# An antibody Fv against a MIP18 family-like domain-containing protein

The target, a MIP18 family-like domain-containing protein or one domain of it: MGRKHVALQRRVARVLAGWNDPHDTKPYPQLDIVQQVDIAEDGEVNLTVKPARPHCPCCLLDLDALRKRLLEVKGVSFVQINVVDIPAAPRWTRAVNR

The starting Fv: VH: EVQLVQSGAEVKKPGASVKVSCKASGYDFTKQTIHWVRQAPGQGLEWIGGIPANLDRKVYRRKFQGRVTMTADTSTSTVYMELSSLRSEDTAVYYCARENAYDAFDVWGQGTLVTVSS VL: DVQVTQSPSSLSASVGDRVTITCRSSQSLLSNKGKNDLSWYLHKPGKAPQLLIYEASNRASGVPDRFSGSGSGTDFTLTISSLQPEDFATYYCMQSADADSTFGQGTKVEIK

Predicted structure:
């Protein structure tokens, strides 16, 4: 449904626009952390992120918190966060999606 | 304090256009959708459409498609609704309203009377 | 698209009466998170509408306890437990399950 998908996209964008980095207190999109957002009509969200601080454990925990927050959004059925462009990207990706 | 303040009343002839403004204050304008709702004399509330302040994914009610245009100016935190090809049945009070996190309209403008008369 | 229909269109009541207004949706408003995308508004002539209830049953800030909402799926009810002089107004339900929002046709509550 195109109108339900538009509503879903708007809800996800609202969460991301308000999601402040724990260190810089600015939203992730303003810090170039969000690289790509794919939202399927069935509610599957695939978010691609490049962490600003690739060695910071609290930034990893914050991504886990973001995934859980996105799962609470009406119309969202599944959330995966793909971490890219850091040395530990595969480990972070496994950790945040578990 | 969160407020939506609308432009003043308008009187128009049939066939003309009207542009109503809605200035937001007291919150981050870029994070929430503004909706437009009208009430014609003796009628109920009628949703016209919604515009996210970041200008993506505007939605208009099908009845108004082709006659309504909604825009936003983020530098002034103002949204606009323009309705063209006015008819007498477009006489109404037009409200802007903010959508909250629960998809309800929690803050409303004071209303703008638009009168279309020959 | 999703339509909502209110009943009754109008009613007459006295101060202290219990008032019940219904709203029926053409499609289920229950989301995959177990919340209903239905809200209730109060509207008086010359004033902006006021949010009363969101997500079918949650009172908005500053709304008196005499207002309550109930129901799920397609059938919803607004109840005013003891009508007060300031409650004579027109009441609307609204669905927000998709990007379109749709109001019911309204229920006018008049003094008897």
């Amino acid at each position: 449904m195109g109108r339900k998908h538009v509503a879903l996209q708007r809800r996800v964008a609202r969460v991301l626009a308000g999601w402040n980095d724990p260190h810089d207190t600015k939203p992730y999109p303003q810090l170039d952390i969000v690289q790509q957002v794919d939202i399927a009509e069935d509610g599957e969200v695939n978010l691609t992120v490049k962490p600003a601080r690739p060695h910071c454990p609290c930034c990893l925990l914050d991504l886990d918190a973001l995934r859980k927050r996105l799962l609470e959004v009406k119309g969202v059925s599944f959330v995966q966060i793909n971490v890219v462009d850091i040395p530990a990207a595969p480990r972070w990706t496994r950790a945040v999606n578990r | 304090e969160v407020q939506l303040v609308q432009s003043g009343a308008e009187v128009k002839k049939p066939g003309a256009s009207v542009k109503v403004s809605c200035k937001a204050s007291g919150y981050d304008f870029t994070k929430q959708t503004i909706h437009w709702v009208r009430q014609a004399p003796g009628q109920g509330l009628e949703w016209i459409g919604g515009i996210p302040a970041n200008l993506d994914r505007k939605v208009y009610r099908r009845k108004f498609q082709g006659r309504v245009t909604m825009t936003a100016d983020t530098s002034t935190s103002t949204v606009y609704m323009e309705l063209s090809s006015l008819r007498s049945e477009d006489t109404a009070v037009y409200y802007c309203a903010r959508e909250n996190a629960y998809d309800a309209f929690d803050v409303w403008g004071q209303g703008t009377l638009v009168t279309v008369s020959s | 698209d999703v339509q909502v229909t209110q009943s009754p269109s109008s009613l007459s009541a006295s101060v202290g009466d219990r008032v019940t207004i219904t709203c029926r949706s053409s499609q289920s408003l229950l989301s995959n998170k177990g919340k209903n995308d239905l809200s209730w508004y109060l509207h008086k002539p010359g004033k902006a509408p006021q949010l009363l209830i969101y997500e079918a049953s949650n009172r908005a800030s500053g709304v008196p306890d005499r207002f309550s909402g109930s129901g799920s799926g397609t059938d919803f009810t607004l109840t005013i437990s003891s009508l007060q002089p300031e409650d004579f107004a027109t009441y609307y339900c609204m669905q927000s399950a998709d990007a379109d929002s749709t109001f019911g046709q309204g229920t006018k509550v008049e003094i008897k």

The site includes a helix bearing R3, R10, R11, R14 and A17, and the stretch from L71 to S77, where another helix gives way to a loop containing K74. Binder residues carry H: or L: for the heavy or light chain, and target residues have no prefix. Numbering runs sequentially along each chain, without an antibody scheme.

Each mutant is made from the reference, the best design so far, and compared with it. All structures and binding outcomes here come from computation, not measurement.

## Contacts with the target's basic side chains

Assume L:D37E is introduced. Is binding predicted to drop? Yes, steeply. In CDR-L1, L:D37 lies against K74 and forms a salt bridge with it, whereas the mutant cannot be placed reliably on the target. Glutamate keeps the charge but adds a methylene, which suggests that the acid's reach matters here.

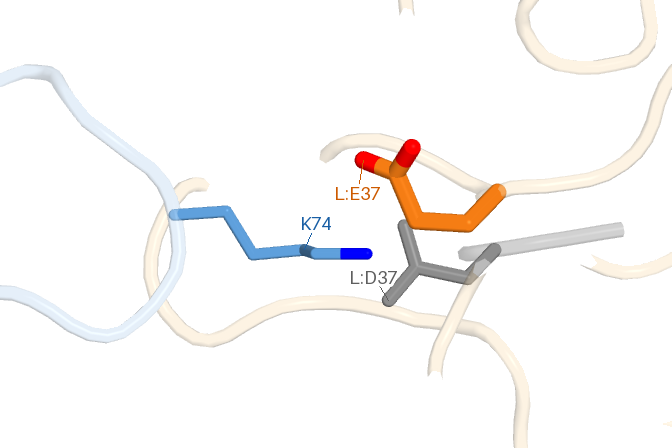
L:D37E beside target K74, with the old side chain in gray, the new one in orange and target residues in blue. In every panel, a dashed line is a polar contact in that particular model; the text goes by what most predictions agree on, which may be fewer bonds.

Should we expect H:D103W to boost binding? No, expect a large decline. H:D103 in CDR-H3 makes salt bridges to R11, R14 and K74, and with tryptophan no dependable complex emerges. A bulky, neutral ring probably leaves these clustered positive charges without their shared partner.

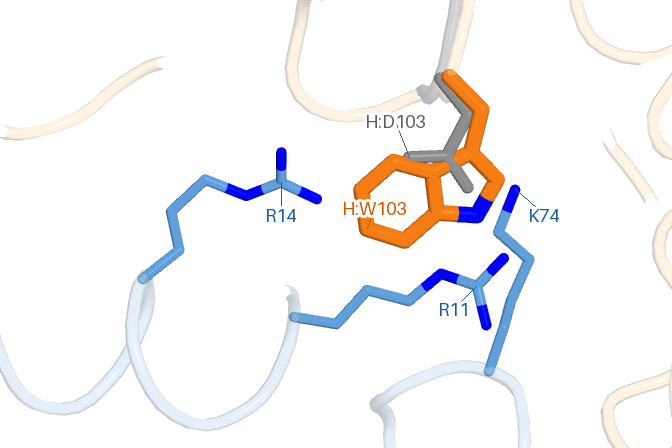
H:D103W laid onto the reference pose, with target R11, R14 and K74.

Is H:E99T a help, a hindrance or neither for predicted binding? A major hindrance. H:E99, also in CDR-H3, pairs with R10 and R14, while the mutant's position on the target is uncertain. Threonine is short and uncharged, so the loss of those salt bridges is the likely cause.

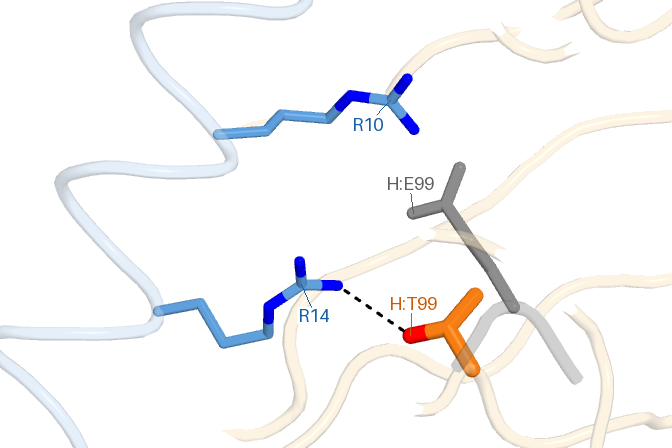
H:E99T with target R10 and R14.

## Light-chain loops along the target backbone

Would the Fv bind better or worse after L:A99V? Far worse, by prediction. L:A99 in CDR-L3 rests against R3 and V6, and its backbone hydrogen-bonds to that of R3. The mutant has no trustworthy binding geometry. Valine could make the same bond in principle, but its branched side chain may hold the backbones apart.

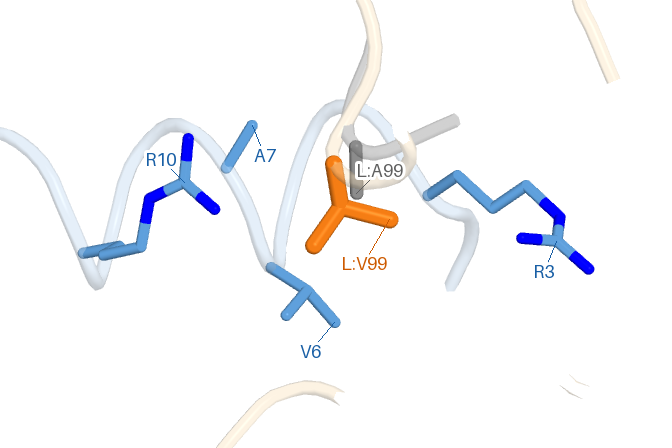
L:A99V with target R3, V6, A7 and R10.

Does L:K33N make the Fv a less effective binder? Yes, it is predicted to be much less effective. L:K33 in CDR-L1 runs along E72, V73 and K74 and hydrogen-bonds to the backbone of L71 and V76. Asparagine leaves the docking unresolved. It can donate hydrogen bonds too, but is probably too short to reach the same partners.

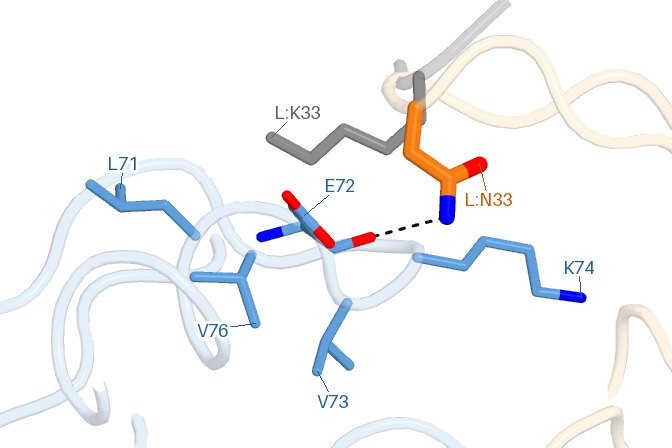
L:K33N with target L71, E72, V73, K74 and V76.

Suppose L:S31Y is made. Is binding predicted to fall? Yes, a long way. The small L:S31 of CDR-L1 sits against K74, and the tyrosine mutant finds no convincing fit. There may be too little room for an aromatic ring beside that lysine.

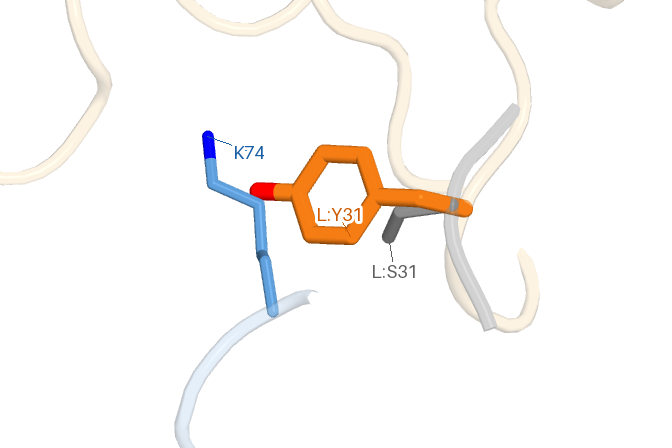
L:S31Y overlaid on the reference pose, beside target K74.

Can we expect L:K33M to strengthen binding? No, expect it to weaken greatly. Methionine is nearly as long as lysine and might still lie along E72 to K74, yet the mutant cannot be docked with confidence. Together with L:K33N, this suggests that the position needs both length and a charged tip that donates hydrogen bonds to the L71 and V76 backbone.

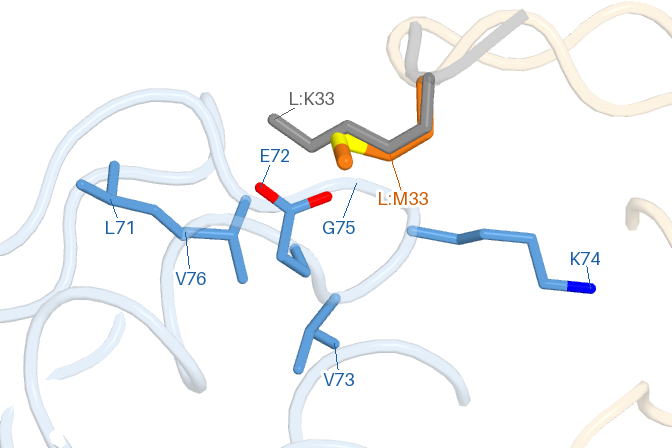
L:K33M laid onto the reference pose, with target residues L71 through V76.

## Polar side chains of CDR-H3 and CDR-L1

What is the verdict on H:E99D: help, hindrance or neither? A predicted hindrance. Aspartate keeps the charge that H:E99 offers R10 and R14, but gives no reliable complex. The setback is smaller than with threonine, so charge seems to count for something, with glutamate's extra reach needed as well.

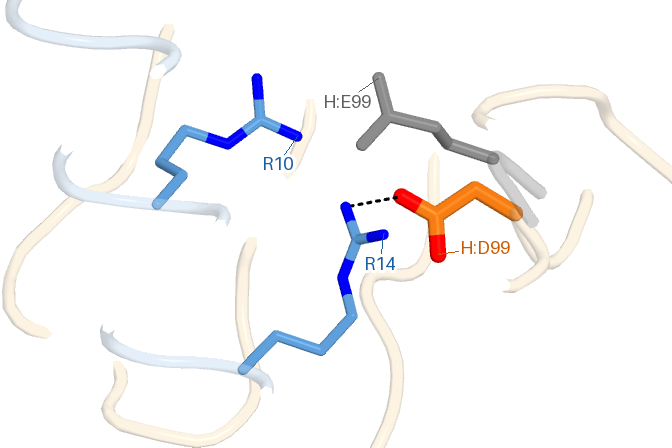
H:E99D with target R10 and R14.

Is binding better or worse after H:D103N? Much worse, as computed. Asparagine is about the size of the aspartate that bridges R11, R14 and K74, yet the mutant's placement is doubtful. Since both a similar shape and the bulky tryptophan fare badly, the missing negative charge is the simplest explanation.

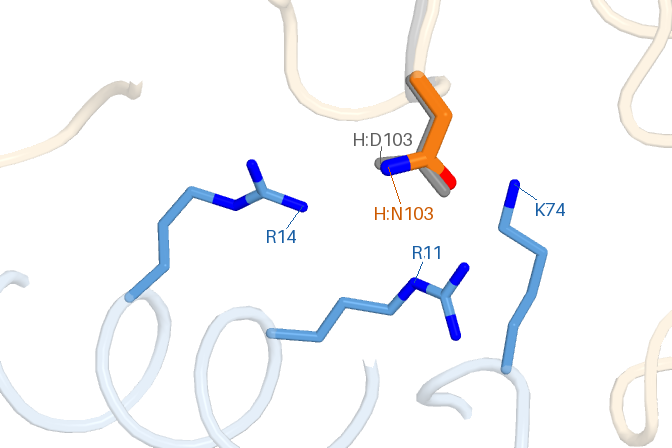
H:D103N overlaid on the reference pose, with target R11, R14 and K74.

Does L:N32H render the Fv less effective at binding? Yes, far less in the prediction. L:N32 in CDR-L1 nestles against G75 and hydrogen-bonds to the backbone of G75 and V76. With histidine, no clear binding mode appears. Its ring is larger than an amide and presumably cannot set its polar atoms in the same places.

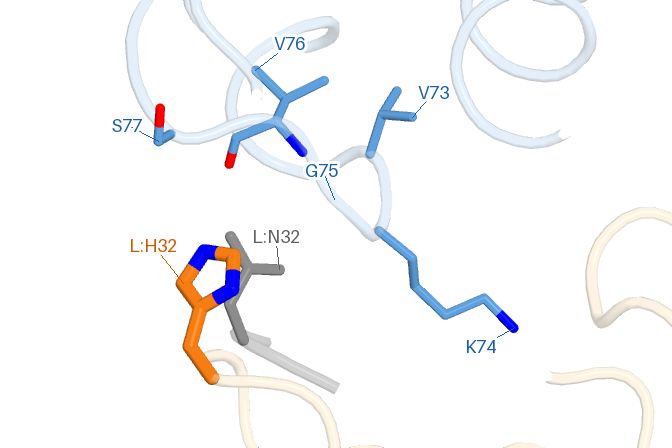
L:N32H laid onto the reference pose, with target residues V73 through S77.

## CDR-H2 and the contacts around K74

Assume H:N54R is introduced. Is binding predicted to drop? No, it is predicted to rise, and this mutant becomes the reference. H:N54 in CDR-H2 has no consistent target contact, while the longer arginine just grazes A17 and Q30. Elsewhere, H:R57 now meets M1, H:D103 lies against R11, and H:N100 gains a backbone hydrogen bond to R14. The arginine's faint contacts hardly explain the gain, which may owe more to these wider adjustments.

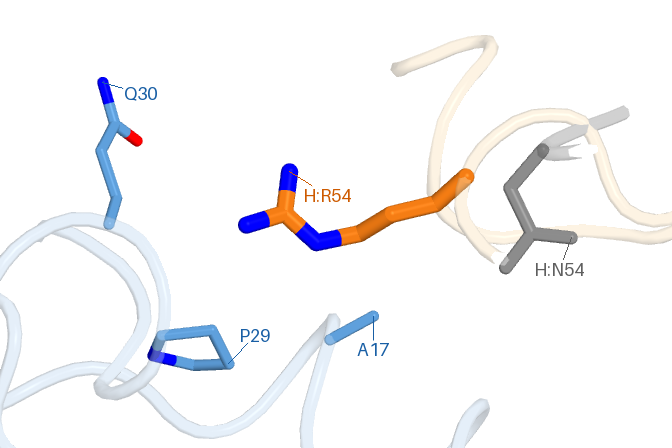
H:N54R with target A17, P29 and Q30.

Should we expect a boost from L:N32R? No, expect binding to decline sharply. The amide that bonds to the G75 and V76 backbone gives way to a long cation, and the complex becomes uncertain. As with histidine, a larger side chain probably fits poorly against this loop, and nearby K74 may also repel it.

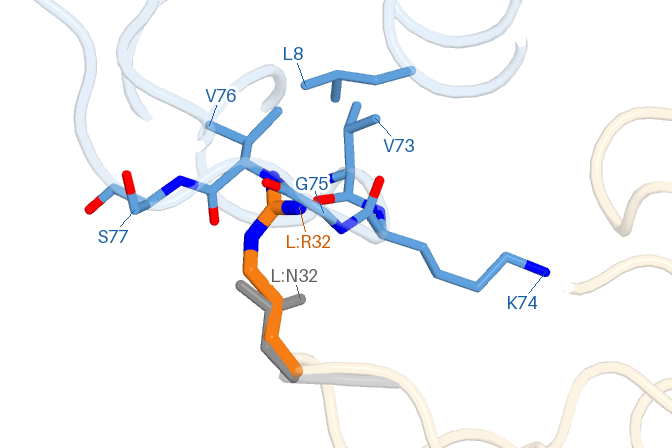
L:N32R overlaid on the reference pose, with target L8 and V73 through S77.

Does L:E55D help binding, hinder it or do neither? It is predicted to hinder it severely. In the reference, L:E55 of CDR-L2 forms a salt bridge with K74, but the mutant has no well-defined position. The shorter acid may fall short of the lysine. As at L:D37, keeping the charge is not enough.

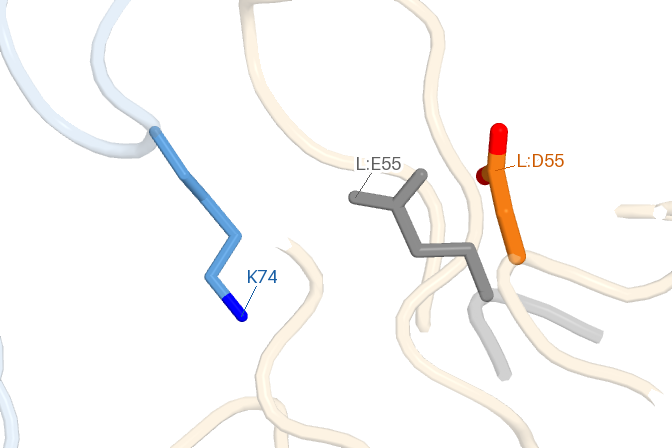
L:E55D beside target K74.

Would binding be better or worse with H:R57I? Far worse, the prediction says. H:R57 in CDR-H2, which hydrogen-bonds to Q9 in the starting design, leans on M1 and V6 in the reference. Isoleucine might seem suited to those nonpolar neighbors, yet it yields no credible complex. Arginine's length or polar tip may matter, but the contacts do not settle why.

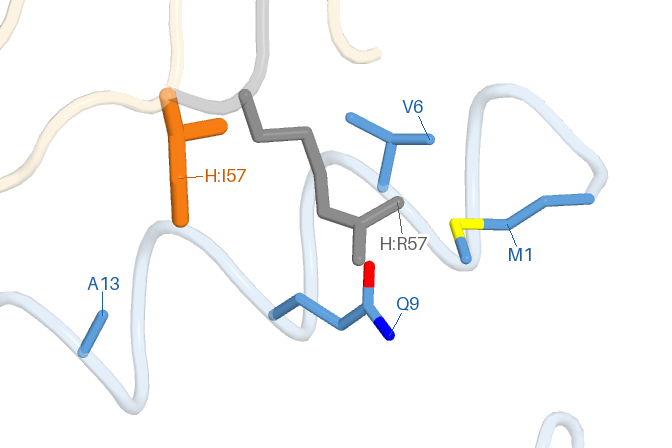
H:R57I with target M1, V6, Q9 and A13.

## The helix from R10 to A17 and the neighboring loop

Does L:S101F make the Fv less effective at binding? No, it is predicted to be far more effective, and the substitution joins H:N54R in the reference. L:S101 in CDR-L3 makes no lasting target contact, whereas phenylalanine lies against R10. An aromatic ring offers arginine a broad surface and may steady it for other partners: R10 gains a salt bridge with H:D103 and a backbone hydrogen bond from L:S96. L:D1 also comes against R3, while packing is lost between H:R57 and V6, L:D98 and K4, and L:D100 and R3.

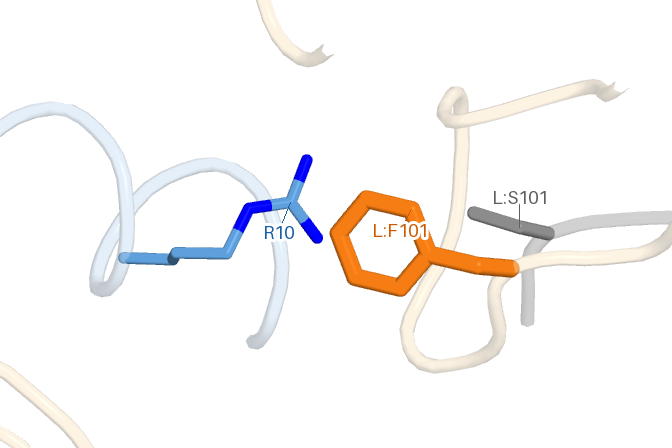
L:S101F beside target R10.

Suppose L:S31D is introduced. Is binding predicted to drop? Yes, heavily. An acid looks attractive where serine touches K74, but the mutant cannot be positioned with any certainty. K74 already pairs with L:D37, L:E55 and H:D103, so another carboxylate may crowd or repel them. Both this result and L:S31Y fit a need for a small, neutral residue.

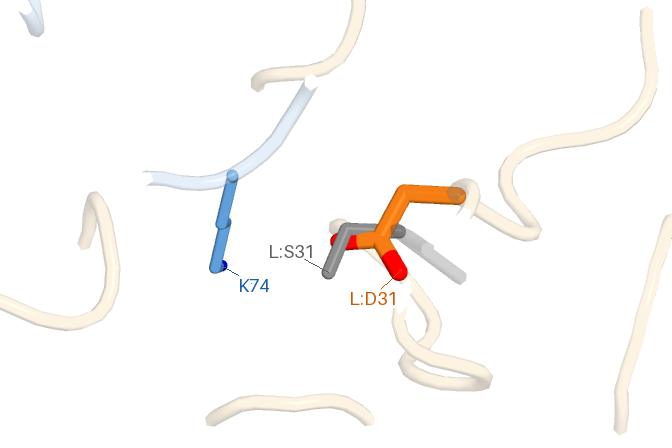
L:S31D beside target K74.

Should we expect H:P52L to boost binding? Yes, a boost is likely, and the substitution is carried into the reference. H:P52 in CDR-H2 has no regular contact with the target, while leucine reaches A13 and A17. These alanines, a helical turn apart, offer a nonpolar patch that plausibly suits it. H:R54 also settles against A17 and P27 and hydrogen-bonds to the A17 backbone, perhaps because removing proline lets the loop adjust.

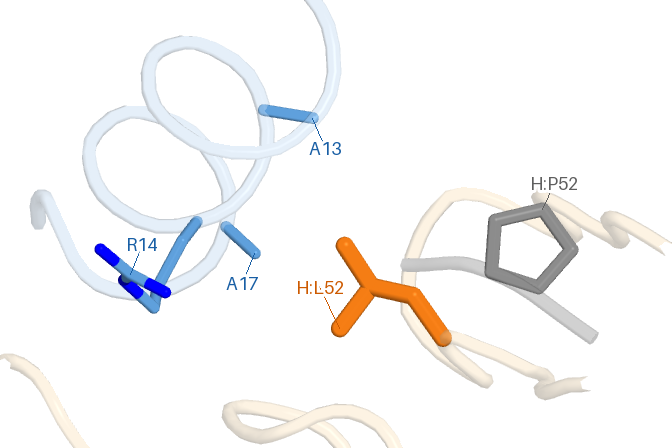
H:P52L with target A13, R14 and A17.

How does L:E55Y rate for binding: a help, a hindrance or neither? A large hindrance, as modelled. Glutamate forms a salt bridge with K74, whereas tyrosine only brushes it. Taken with L:E55D, this suggests that the position needs both a negative charge and the length to deliver it.

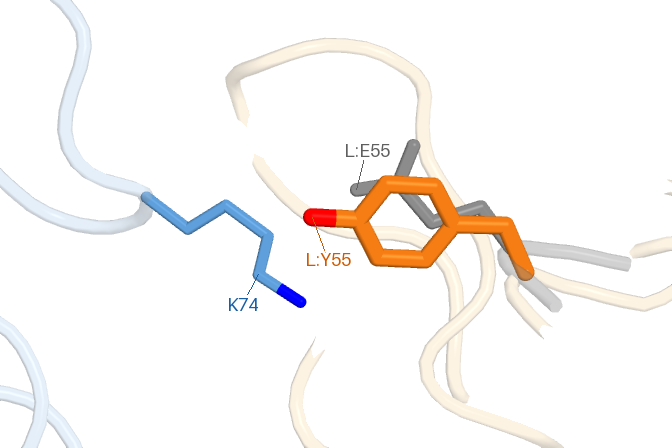
L:E55Y beside target K74.

## The whole interface

The best design of the series combines H:P52L/H:N54R/L:S101F. It is predicted to bind far better than the starting Fv, and its interface is modelled with confidence.

Its sequence: VH: EVQLVQSGAEVKKPGASVKVSCKASGYDFTKQTIHWVRQAPGQGLEWIGGILARLDRKVYRRKFQGRVTMTADTSTSTVYMELSSLRSEDTAVYYCARENAYDAFDVWGQGTLVTVSS VL: DVQVTQSPSSLSASVGDRVTITCRSSQSLLSNKGKNDLSWYLHKPGKAPQLLIYEASNRASGVPDRFSGSGSGTDFTLTISSLQPEDFATYYCMQSADADFTFGQGTKVEIK

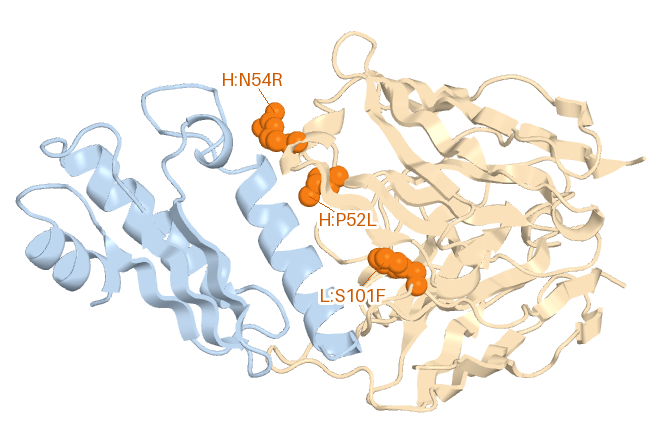
The final complex, with the target in pale blue, the binder in pale orange and the side chains of H:P52L/H:N54R/L:S101F as orange spheres.

The predictions favor a binder that meets this target's positive charges with precisely placed acids. In the best design, H:E99 pairs with R10 and R14, and H:D103 with R10, R11, R14 and K74. L:D37 serves R11 and K74, and L:E55 also reaches K74.

Along the stretch from L71 to V76, they favor a small, neutral L:S31, the compact amide of L:N32 and the long, charged hydrogen-bond donor L:K33. Near the start of the target, L:A99 is best kept small where the backbones meet, and H:R57 is preferred to isoleucine.

Larger side chains are favored at positions that otherwise make no steady contact: an aromatic L:F101 against R10, an aliphatic H:L52 over A13 and A17, and a long H:R54 reaching P27 and the A17 backbone. The changes to avoid, on these predictions, are neutralizing the salt-bridging acids or altering their length, adding another acid at L:S31, replacing the amine of L:K33, and enlarging residues that already sit snugly against the target.